# Fitting a nanobody to Autophagy-related protein 8

The surface this nanobody covers on Autophagy-related protein 8 from Dictyostelium discoideum is built from strands, flanking helices and connecting loops, and it mixes hydrophobic side chains with charged ones. The nanobody meets it with three binding loops, CDR1, CDR2 and CDR3, and a little of its framework.

Target sequence: MVHVSSFKNDHPLDKRREVAERIRSKYLDRIPVIVEKAPRSDAPDIDKKKYLVPADITVGKFVYEIRKHMTKVSAEKAIYLFVNNTIPPTAALISQIYERYKDEDGFLYITYSGENTFG

Starting nanobody: QVQLVESGGGLVQPGGSLRLSCAASGFTFSDHSMTWVRQAPGKGPEWIAVITVLGDTRRTDSTKGRFTISRDNAKNTLYLQMTSLKPEDTALYYCAKPGFGTWDSPPDYRGPGTQVTVSS

This is the structural model for those sequences.
């Protein structure tokens, strides 16, 4: 079984918190987001995991932008986002998701999958 | 094409007030968050205040209680009301429309800015 490295595994909490605080204080209009593939998903890999997202885009707009960073994804392939193991509403603003689900370190962690199930 | 034009800057004494304006065109102004950014000589840009589509605002601690961001969607205009100005507020002030990006290339659209100089 391949161990999936995450941003949290690569960086200690105090460093993650420091970076998130600097980003939020420097870029008031943006949300720092980490995007990673779900551990057992066969969805395409993503070329970048670290994003600054305008606070007022919807989850749906976010998915549209994120798909541009995936290699070889067909237009009909469904991509589902999970925040804290929950699929957020498509019409919700990223700022609303951030306030409810931001990590203790100040980042918003989003996983993606080709399936809307936990398997 | 996105166009943003700032005005209202000038020379002011410490403790004084100014109101900056930003005229927006080339996009649906009411559908976007807008931001004031300032850049002092020899320093990097500082995003100092944001107003969302819903009208919620945030600002930096250094301008807390002194600067108020507002918008008039009917006039496609963003405002920054500045009071209790200090010499450290001296900077070129821009309005900005933020874009989606990665940490190393966070794009935005900006105007040419308006100079604010606070001098005793």
């Amino acid at each position: 079984m391949v161990h999936v490295s995450s941003f949290k595994n690569d960086h200690p909490l105090d460093k993650r918190r420091e970076v998130a605080e600097r980003i939020r204080s420097k870029y008031l209009d943006r949300i720092p987001v980490i995007v990673e593939k779900a551990p057992r998903s066969d969805a395409p890999d993503i070329d970048k995991k670290k994003y600054l997202v305008p606070a007022d885009i919807t989850v749906g707009k976010f998915v549209y932008e994120i798909r541009k960073h995936m290699t070889k994804v067909s237009a009909e392939k469904a991509i589902y986002l999970f925040v804290n193991n929950t699929i957020p509403p498509t019409a919700a603003l990223i700022s609303q998701i951030y306030e409810r689900y931001k990590d203790e370190d100040g980042f918003l962690y989003i996983t993606y999958s080709g399936e809307n199930t936990f398997g | 094409q996105v166009q943003l034009v700032e005005s209202g800057g000038g020379l002011v004494q410490p403790g004084g007030s100014l109101r900056l304006s930003c005229a927006a065109s080339g996009f649906t102004f009411s559908d976007h968050s807008m931001t004031w950014v300032r850049q002092a000589p020899g320093k990097g840009p500082e995003w100092i205040a944001v107003i969302t589509v819903l009208g919620d605002t945030r600002r930096t601690d250094s301008t807390k209680g002194r600067f108020t961001i507002s918008r008039d969607n009917a006039k496609n205009t963003l405002y920054l009301q500045m009071t209790s100005l200090k010499p450290e507020d001296t900077a070129l002030y821009y309005c900005a429309k933020p874009g989606f990006g990665t940490w190393d290339s966070p794009p935005d659209y900006r105007g040419p800015g308006t100079q604010v100089t606070v001098s005793s």

Residues are numbered sequentially along each chain, so antibody numbering schemes do not apply. Every structure and outcome here is computed, and none has been checked by experiment. Each mutant carries one or more swaps and is compared with the reference, the best design so far, which at first is the starting nanobody.

## CDR2 and the middle of CDR3

Problem: What does Val50Arg do in the binder's CDR2?

Solution: It makes a far poorer predicted binder and is dropped. Val50 rests against target Leu28 and Asp29. Arginine could in principle pair with that aspartate, but the mutant cannot be placed reliably on the target. A long, charged side chain probably does not fit where the compact valine sits.

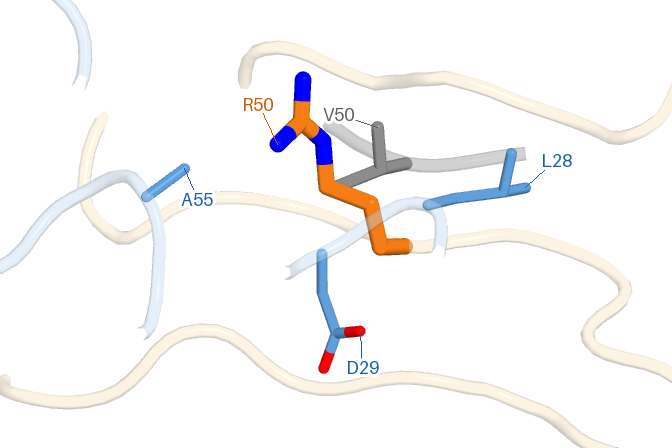
Val50Arg beside target Leu28, Asp29 and Ala55, with the old side chain gray, the new one orange and target residues blue. These views use one predicted model apiece and draw its polar contacts as dashes; the discussion ignores those that don't recur across predictions.

Problem: How does the binder respond to Asp104Gln in CDR3?

Solution: Predicted binding is about the same, and the reference stands. Asp104 forms a salt bridge with target Lys48, whereas the neutral glutamine finds no lasting partner. Elsewhere, binder Pro98 gains contact with target Arg30. The bridge appears dispensable, perhaps because water competes for its charges.

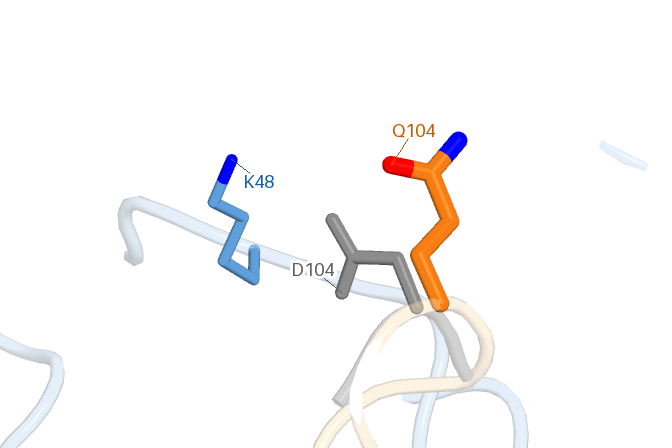
Asp104Gln beside target Lys48.

Problem: What follows from Thr52Asp and Val53Ser in CDR2, together with Trp103Phe in CDR3?

Solution: The mutant is a comparable predicted binder and is not kept. Binder Asp52 and Ser53 only graze target Asp56. Binder Trp103 lies among target Phe7, Val19, Ile23, Lys50, Tyr51, Leu52 and Phe107. Phenylalanine gives up Phe7, Val19 and a hydrogen bond to the Tyr51 backbone, but picks up target Pro32. The smaller ring seems adequate, although the three swaps could mask one another.

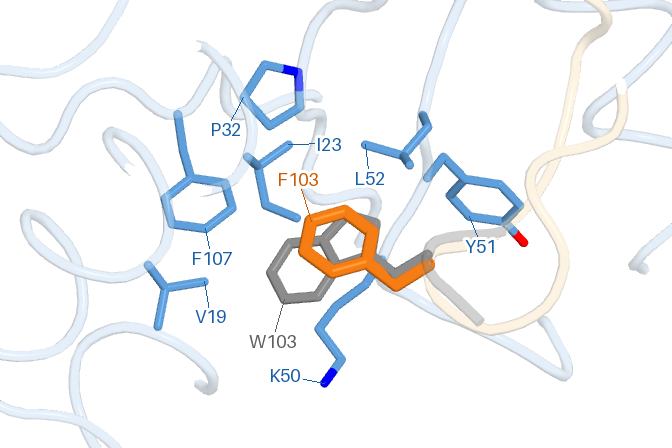
Trp103Phe among target Val19, Ile23, Pro32, Lys50, Tyr51, Leu52 and Phe107.

Problem: Phe100Tyr adds a hydroxyl to a CDR3 ring. What is the effect?

Solution: The result is a poorer predicted binder, so phenylalanine stays. Phe100 nestles against target Tyr51, Val53, Phe62, Glu65 and Ile66, while the mutant has no dependable modelled arrangement. This mostly hydrophobic pocket may lack room for the hydroxyl, or a partner to replace the water it would shed.

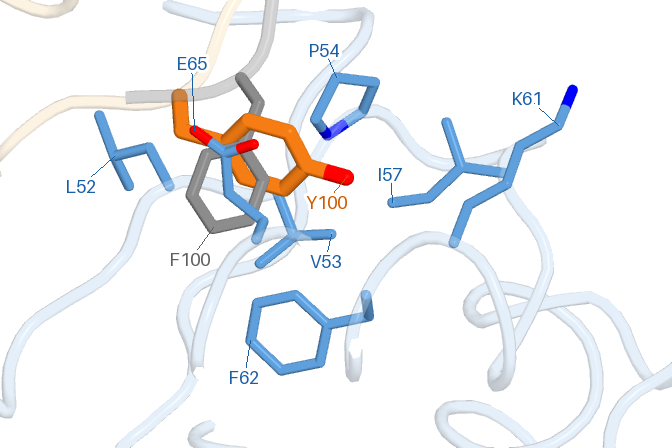
Phe100Tyr near target Val53, Pro54, Phe62 and Glu65.

## Around target Asp29, Arg30 and Asp56

Problem: In CDR1, what comes of Ser33Trp?

Solution: This is a better predicted binder and becomes the reference. Serine touches only target Asp56. Tryptophan spreads across target Asp29, Ala55, Asp56 and Ser95, and its backbone hydrogen-bonds to Asp56. The broad ring plausibly helps by covering surface that serine cannot reach.

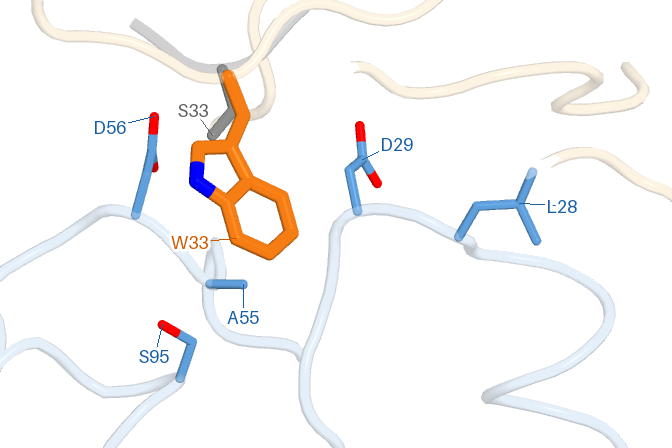
Ser33Trp with target Leu28, Asp29, Ala55, Asp56 and Ser95.

Problem: With binder Trp33 in place, how does Gly99Gln in CDR3 fare?

Solution: It gives a better predicted binder and is carried forward. Both residues hydrogen-bond to target Arg30 through their backbone, so the contacts do not explain the gain. One possibility is that replacing the flexible glycine steadies the loop.

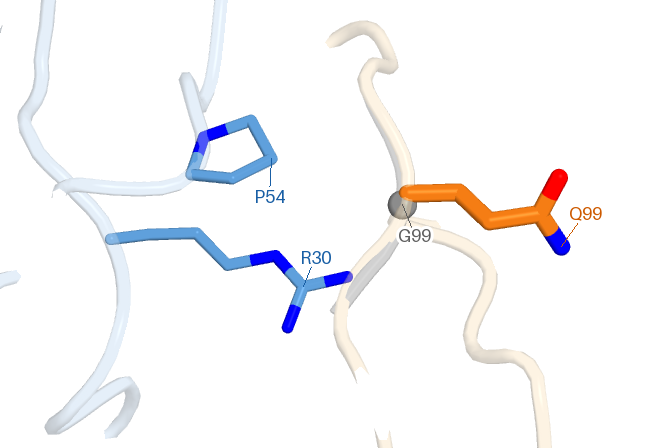
Gly99Gln beside target Arg30 and Pro54.

Problem: What happens one position earlier in CDR3, with Pro98Ala?

Solution: Predicted binding hardly moves, and the reference keeps its proline. Pro98 touches target Asp29 and Pro54, and alanine retains only Pro54. Meanwhile, binder Trp33 gains packing against Asp29 as binder Thr35 loses it. The proline ring itself seems unnecessary.

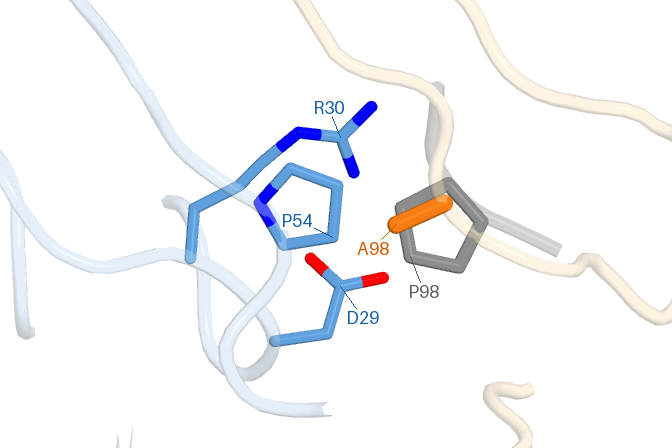
Pro98Ala beside target Asp29, Arg30 and Pro54.

Problem: What does Pro98Leu do at the same position?

Solution: A far poorer predicted binder results, and it is discarded. Where proline sits against target Asp29 and Pro54, the leucine mutant yields no trustworthy picture of the complex. Since alanine is tolerated, leucine's bulk is a likelier cause than the loss of proline's rigidity.

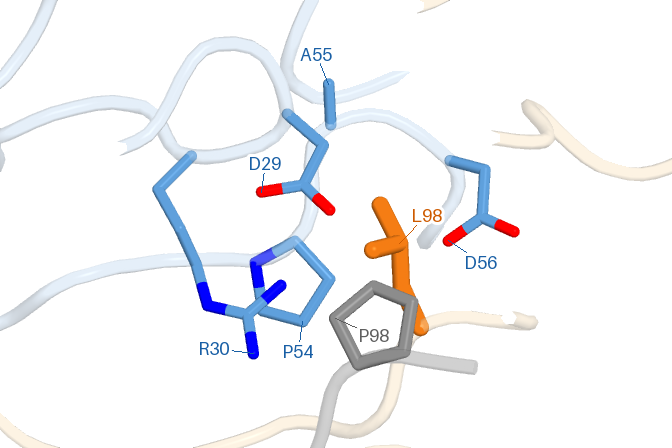
Pro98Leu with target Asp29, Arg30, Pro54, Ala55 and Asp56.

Problem: How does Asp108Thr, toward the end of CDR3, affect the design?

Solution: The mutant is a poorer predicted binder and is set aside. Asp108 sits near the like charge of target Asp29 but forms a salt bridge with target Arg30. Threonine makes only a hydrogen bond to Arg30. Binder Arg58 and Trp103 also lose contact with target Leu28 and Val19, respectively. The charge pair seems to be worth more than relief from the nearby repulsion.

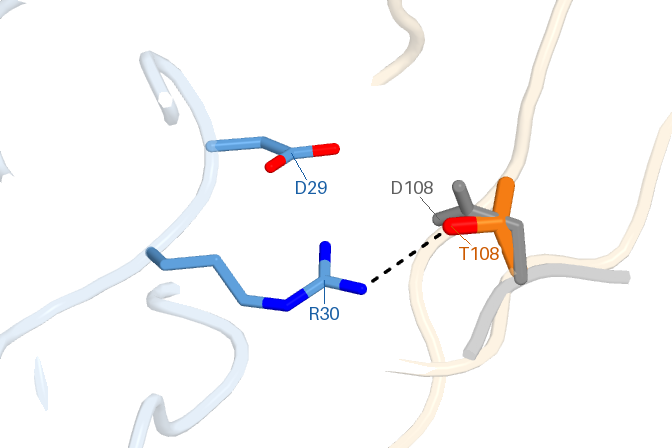
Asp108Thr beside target Asp29 and Arg30.

Problem: What is the combined effect of Asp31Asn in CDR1 with Pro98Ala and Gln99Gly in CDR3?

Solution: Predicted binding stays level, and the reference is unchanged. Binder residue 31 brushes target Asp56 either way. Ala98 adds target Arg30 to proline's contacts, while Gly99 lacks glutamine's backbone hydrogen bond to it. Binder Thr35, Val50 and Pro106 each lose a contact too. Undoing the earlier glutamine swap has no evident cost here, so the other swaps may compensate.

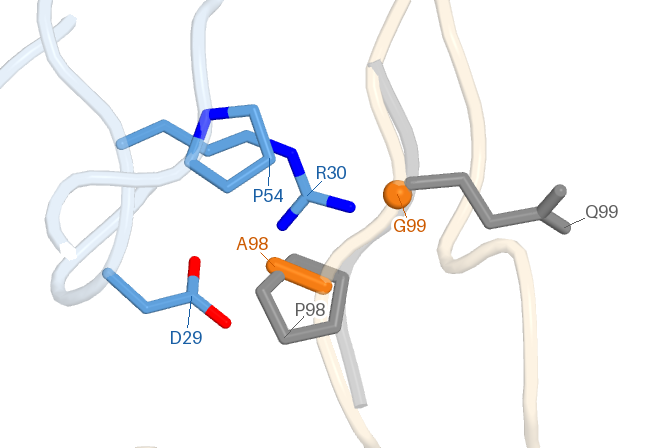
Pro98Ala and Gln99Gly beside target Asp29, Arg30 and Pro54.

## The pocket by target Ile23 and its surroundings

Problem: How does Trp103Phe perform alone, in the reference carrying Trp33 and Gln99?

Solution: It is a similar predicted binder, and tryptophan stays. Phenylalanine loses target Phe7, Val19 and Ile34, along with the hydrogen bond to the Tyr51 backbone. It gains target Pro32 and a backbone-to-backbone hydrogen bond with target Lys50. These changes appear to balance, which suggests that touching more residues need not mean fitting better.

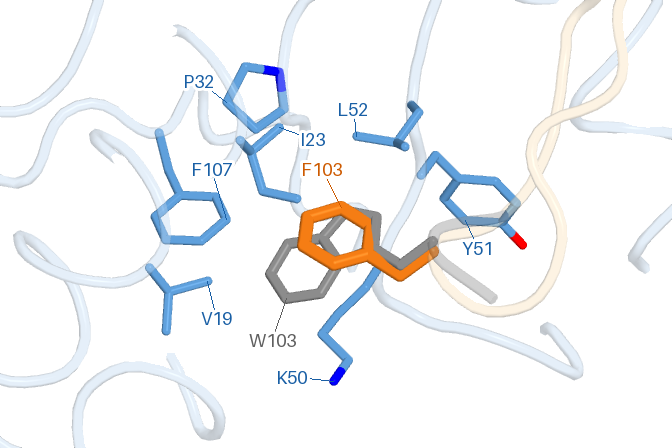
Trp103Phe with target Val19, Ile23, Pro32, Lys50, Tyr51, Leu52 and Phe107.

Problem: Where do Arg58Ile in CDR2 and Gln99Tyr and Trp103Tyr in CDR3 take the design?

Solution: They produce a far poorer predicted binder, and none is kept. In the reference, Arg58 touches target Leu28 and hydrogen-bonds to the backbone of target Arg24, despite their like charges. Gln99 bonds to target Arg30, and Trp103 fills its pocket. The mutant's position on the target is uncertain. Burying a hydroxyl at binder position 103 or losing the arginine's bond could be costly, but no single swap can be blamed.

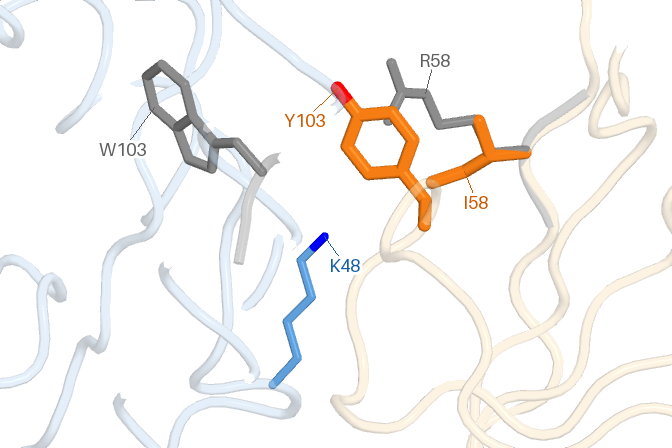
Trp103Tyr and Arg58Ile with target Lys48, the old binder overlaid on the new pose.

Problem: What do Pro98Ala, Gln99Leu and Pro107Lys do together in CDR3?

Solution: The mutant is a far better predicted binder, and all three swaps enter the reference. Ala98 touches target Arg30 as well as Asp29 and Pro54. Leu99 loses the backbone hydrogen bond to Arg30 and only skims the target, while Lys107 keeps the backbone bond that proline makes to Arg30.

These modest shifts do not account for so large a gain. Removing two prolines may let the loop settle differently, but Pro98Ala alone is neutral and the other swaps are not isolated, so the credit belongs to the combination.

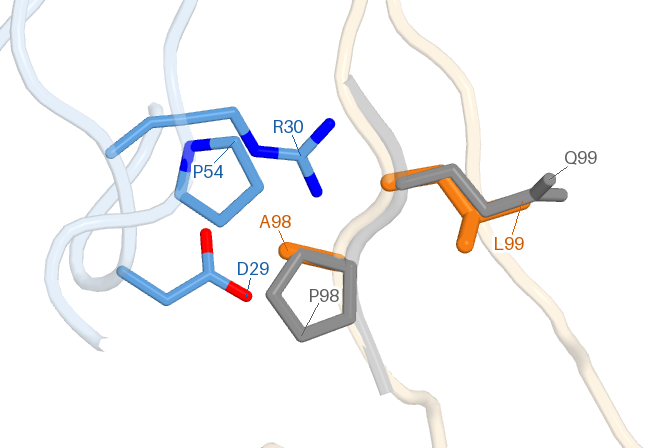
Pro98Ala and Gln99Leu beside target Asp29, Arg30 and Pro54.

Problem: In a binder that now carries Ala98, Leu99 and Lys107, what does Trp103Phe do?

Solution: Here it makes a better predicted binder and is adopted. Phenylalanine again trades target Phe7, Val19, Ile34 and the Tyr51 backbone bond for Pro32, and both residues pair with the backbone of target Lys50. Nearly the same exchange is neutral in the earlier reference, so the altered loop may seat the smaller ring more favorably. A swap's value can depend on its neighbors.

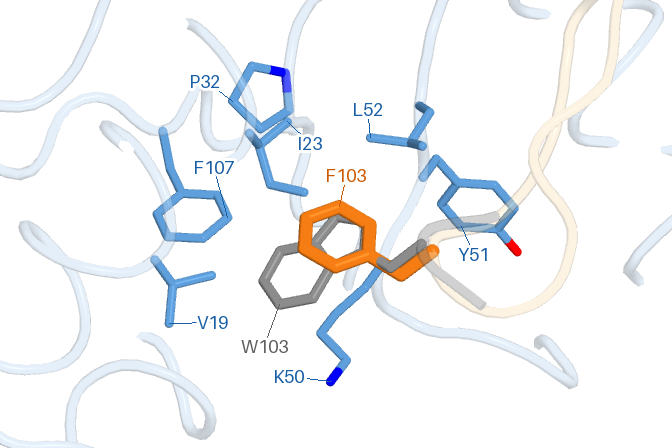
Trp103Phe amid target Val19, Ile23, Pro32, Lys50, Tyr51, Leu52 and Phe107.

## Along CDR3, facing target Tyr51 and Tyr27

Problem: How does Val53Ser in CDR2 fare alongside Phe100Leu and Asp108Glu in CDR3?

Solution: The three give a slightly better predicted binder, which becomes the reference. Binder residue 53 has no stable contact before or after. Leu100 keeps target Tyr51, Val53, Pro54, Phe62 and Glu65 but loses Ile66, and Glu108 preserves the salt bridge to target Arg30. Binder His32 gains a hydrogen bond to target Asp56, while several contacts with target Asp29 fall away. Both CDR3 swaps conserve their chemistry, which may be why they are tolerated, but the source of the small gain is unresolved.

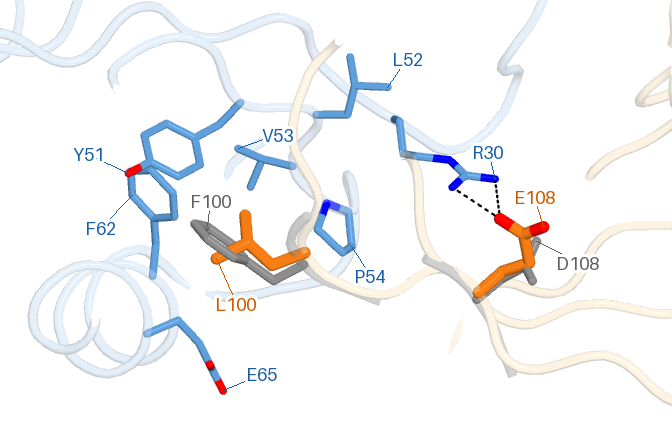
Phe100Leu and Asp108Glu with target Arg30, Tyr51, Val53, Pro54, Phe62 and Glu65.

Problem: What results from Pro106Val in CDR3?

Solution: It is an equivalent predicted binder, so proline remains. Either residue leans on target Tyr27. Binder Val50 gains contact with target Asp29, and binder Arg58 bonds to the backbone of target Arg24, without evident benefit. Both small nonpolar side chains seem to serve against the tyrosine.

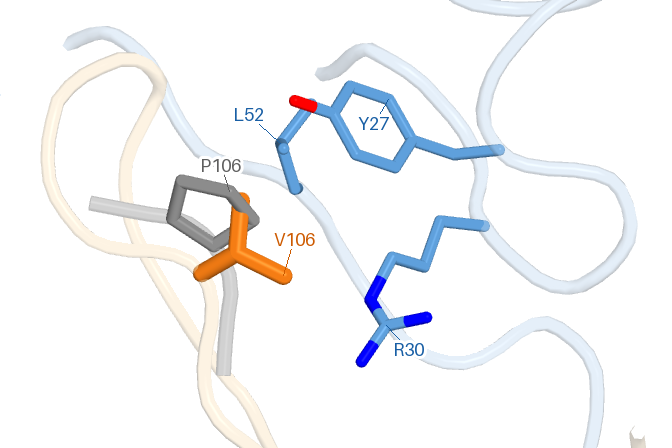
Pro106Val near target Tyr27, Arg30 and Leu52.

Problem: What is the effect of Thr102Tyr in CDR3?

Solution: The swap gives a poorer predicted binder and is rejected. Tyrosine keeps threonine's contacts with target Lys48 and Tyr51 and adds packing and a hydrogen bond to target His69. Elsewhere, binder Ala98 loses target Arg30, and binder Thr35 trades packing for a hydrogen bond at target Asp29. The local contacts do not explain the decline, though the larger ring may displace the loop.

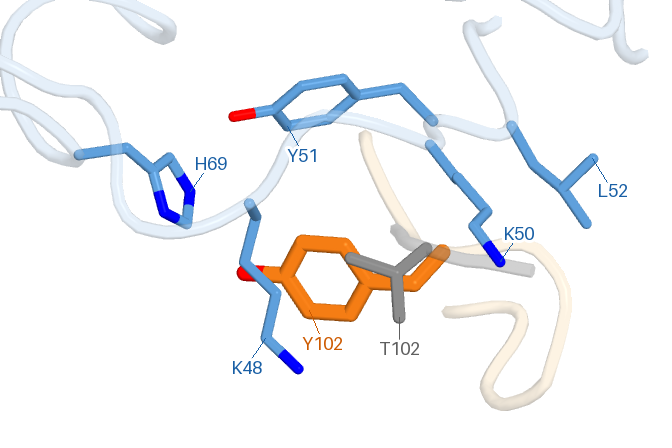
Thr102Tyr with target Lys48, Lys50, Tyr51, Leu52 and His69.

## The whole interface

The best design carries Ser33Trp, Val53Ser, Pro98Ala, Gly99Leu, Phe100Leu, Trp103Phe, Pro107Lys and Asp108Glu. It is a far better predicted binder than the starting nanobody, and its interface is modelled with confidence.

Final sequence: QVQLVESGGGLVQPGGSLRLSCAASGFTFSDHWMTWVRQAPGKGPEWIAVITSLGDTRRTDSTKGRFTISRDNAKNTLYLQMTSLKPEDTALYYCAKALLGTFDSPKEYRGPGTQVTVSS

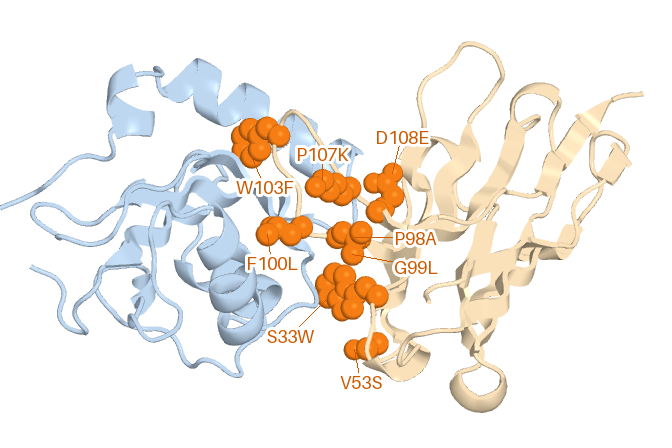
The whole final complex, with the target pale blue, the binder pale orange and side chains that differ from the start as orange spheres.

The predictions favor a CDR3 that lies along the target's strand, with the backbones of binder residues 101 and 103 bonded to target Leu52 and Lys50. Hydrophobic side chains fill the neighboring pockets: leucine or phenylalanine at binder position 100, and an aromatic ring at 103, preferably phenylalanine once Ala98, Leu99 and Lys107 are present. That trio brings the largest predicted gain and is best kept together.

Around this core, the favored binder has an acidic residue at 108 for target Arg30, a broad tryptophan at 33 over target Ala55 and Asp56, and compact residues at 50, 98 and 102. Its positions 104 and 106 each tolerate the swap tried. The predictions argue against arginine at binder position 50, leucine at 98, tyrosine at 100 or 102, and loss of the negative charge at 108.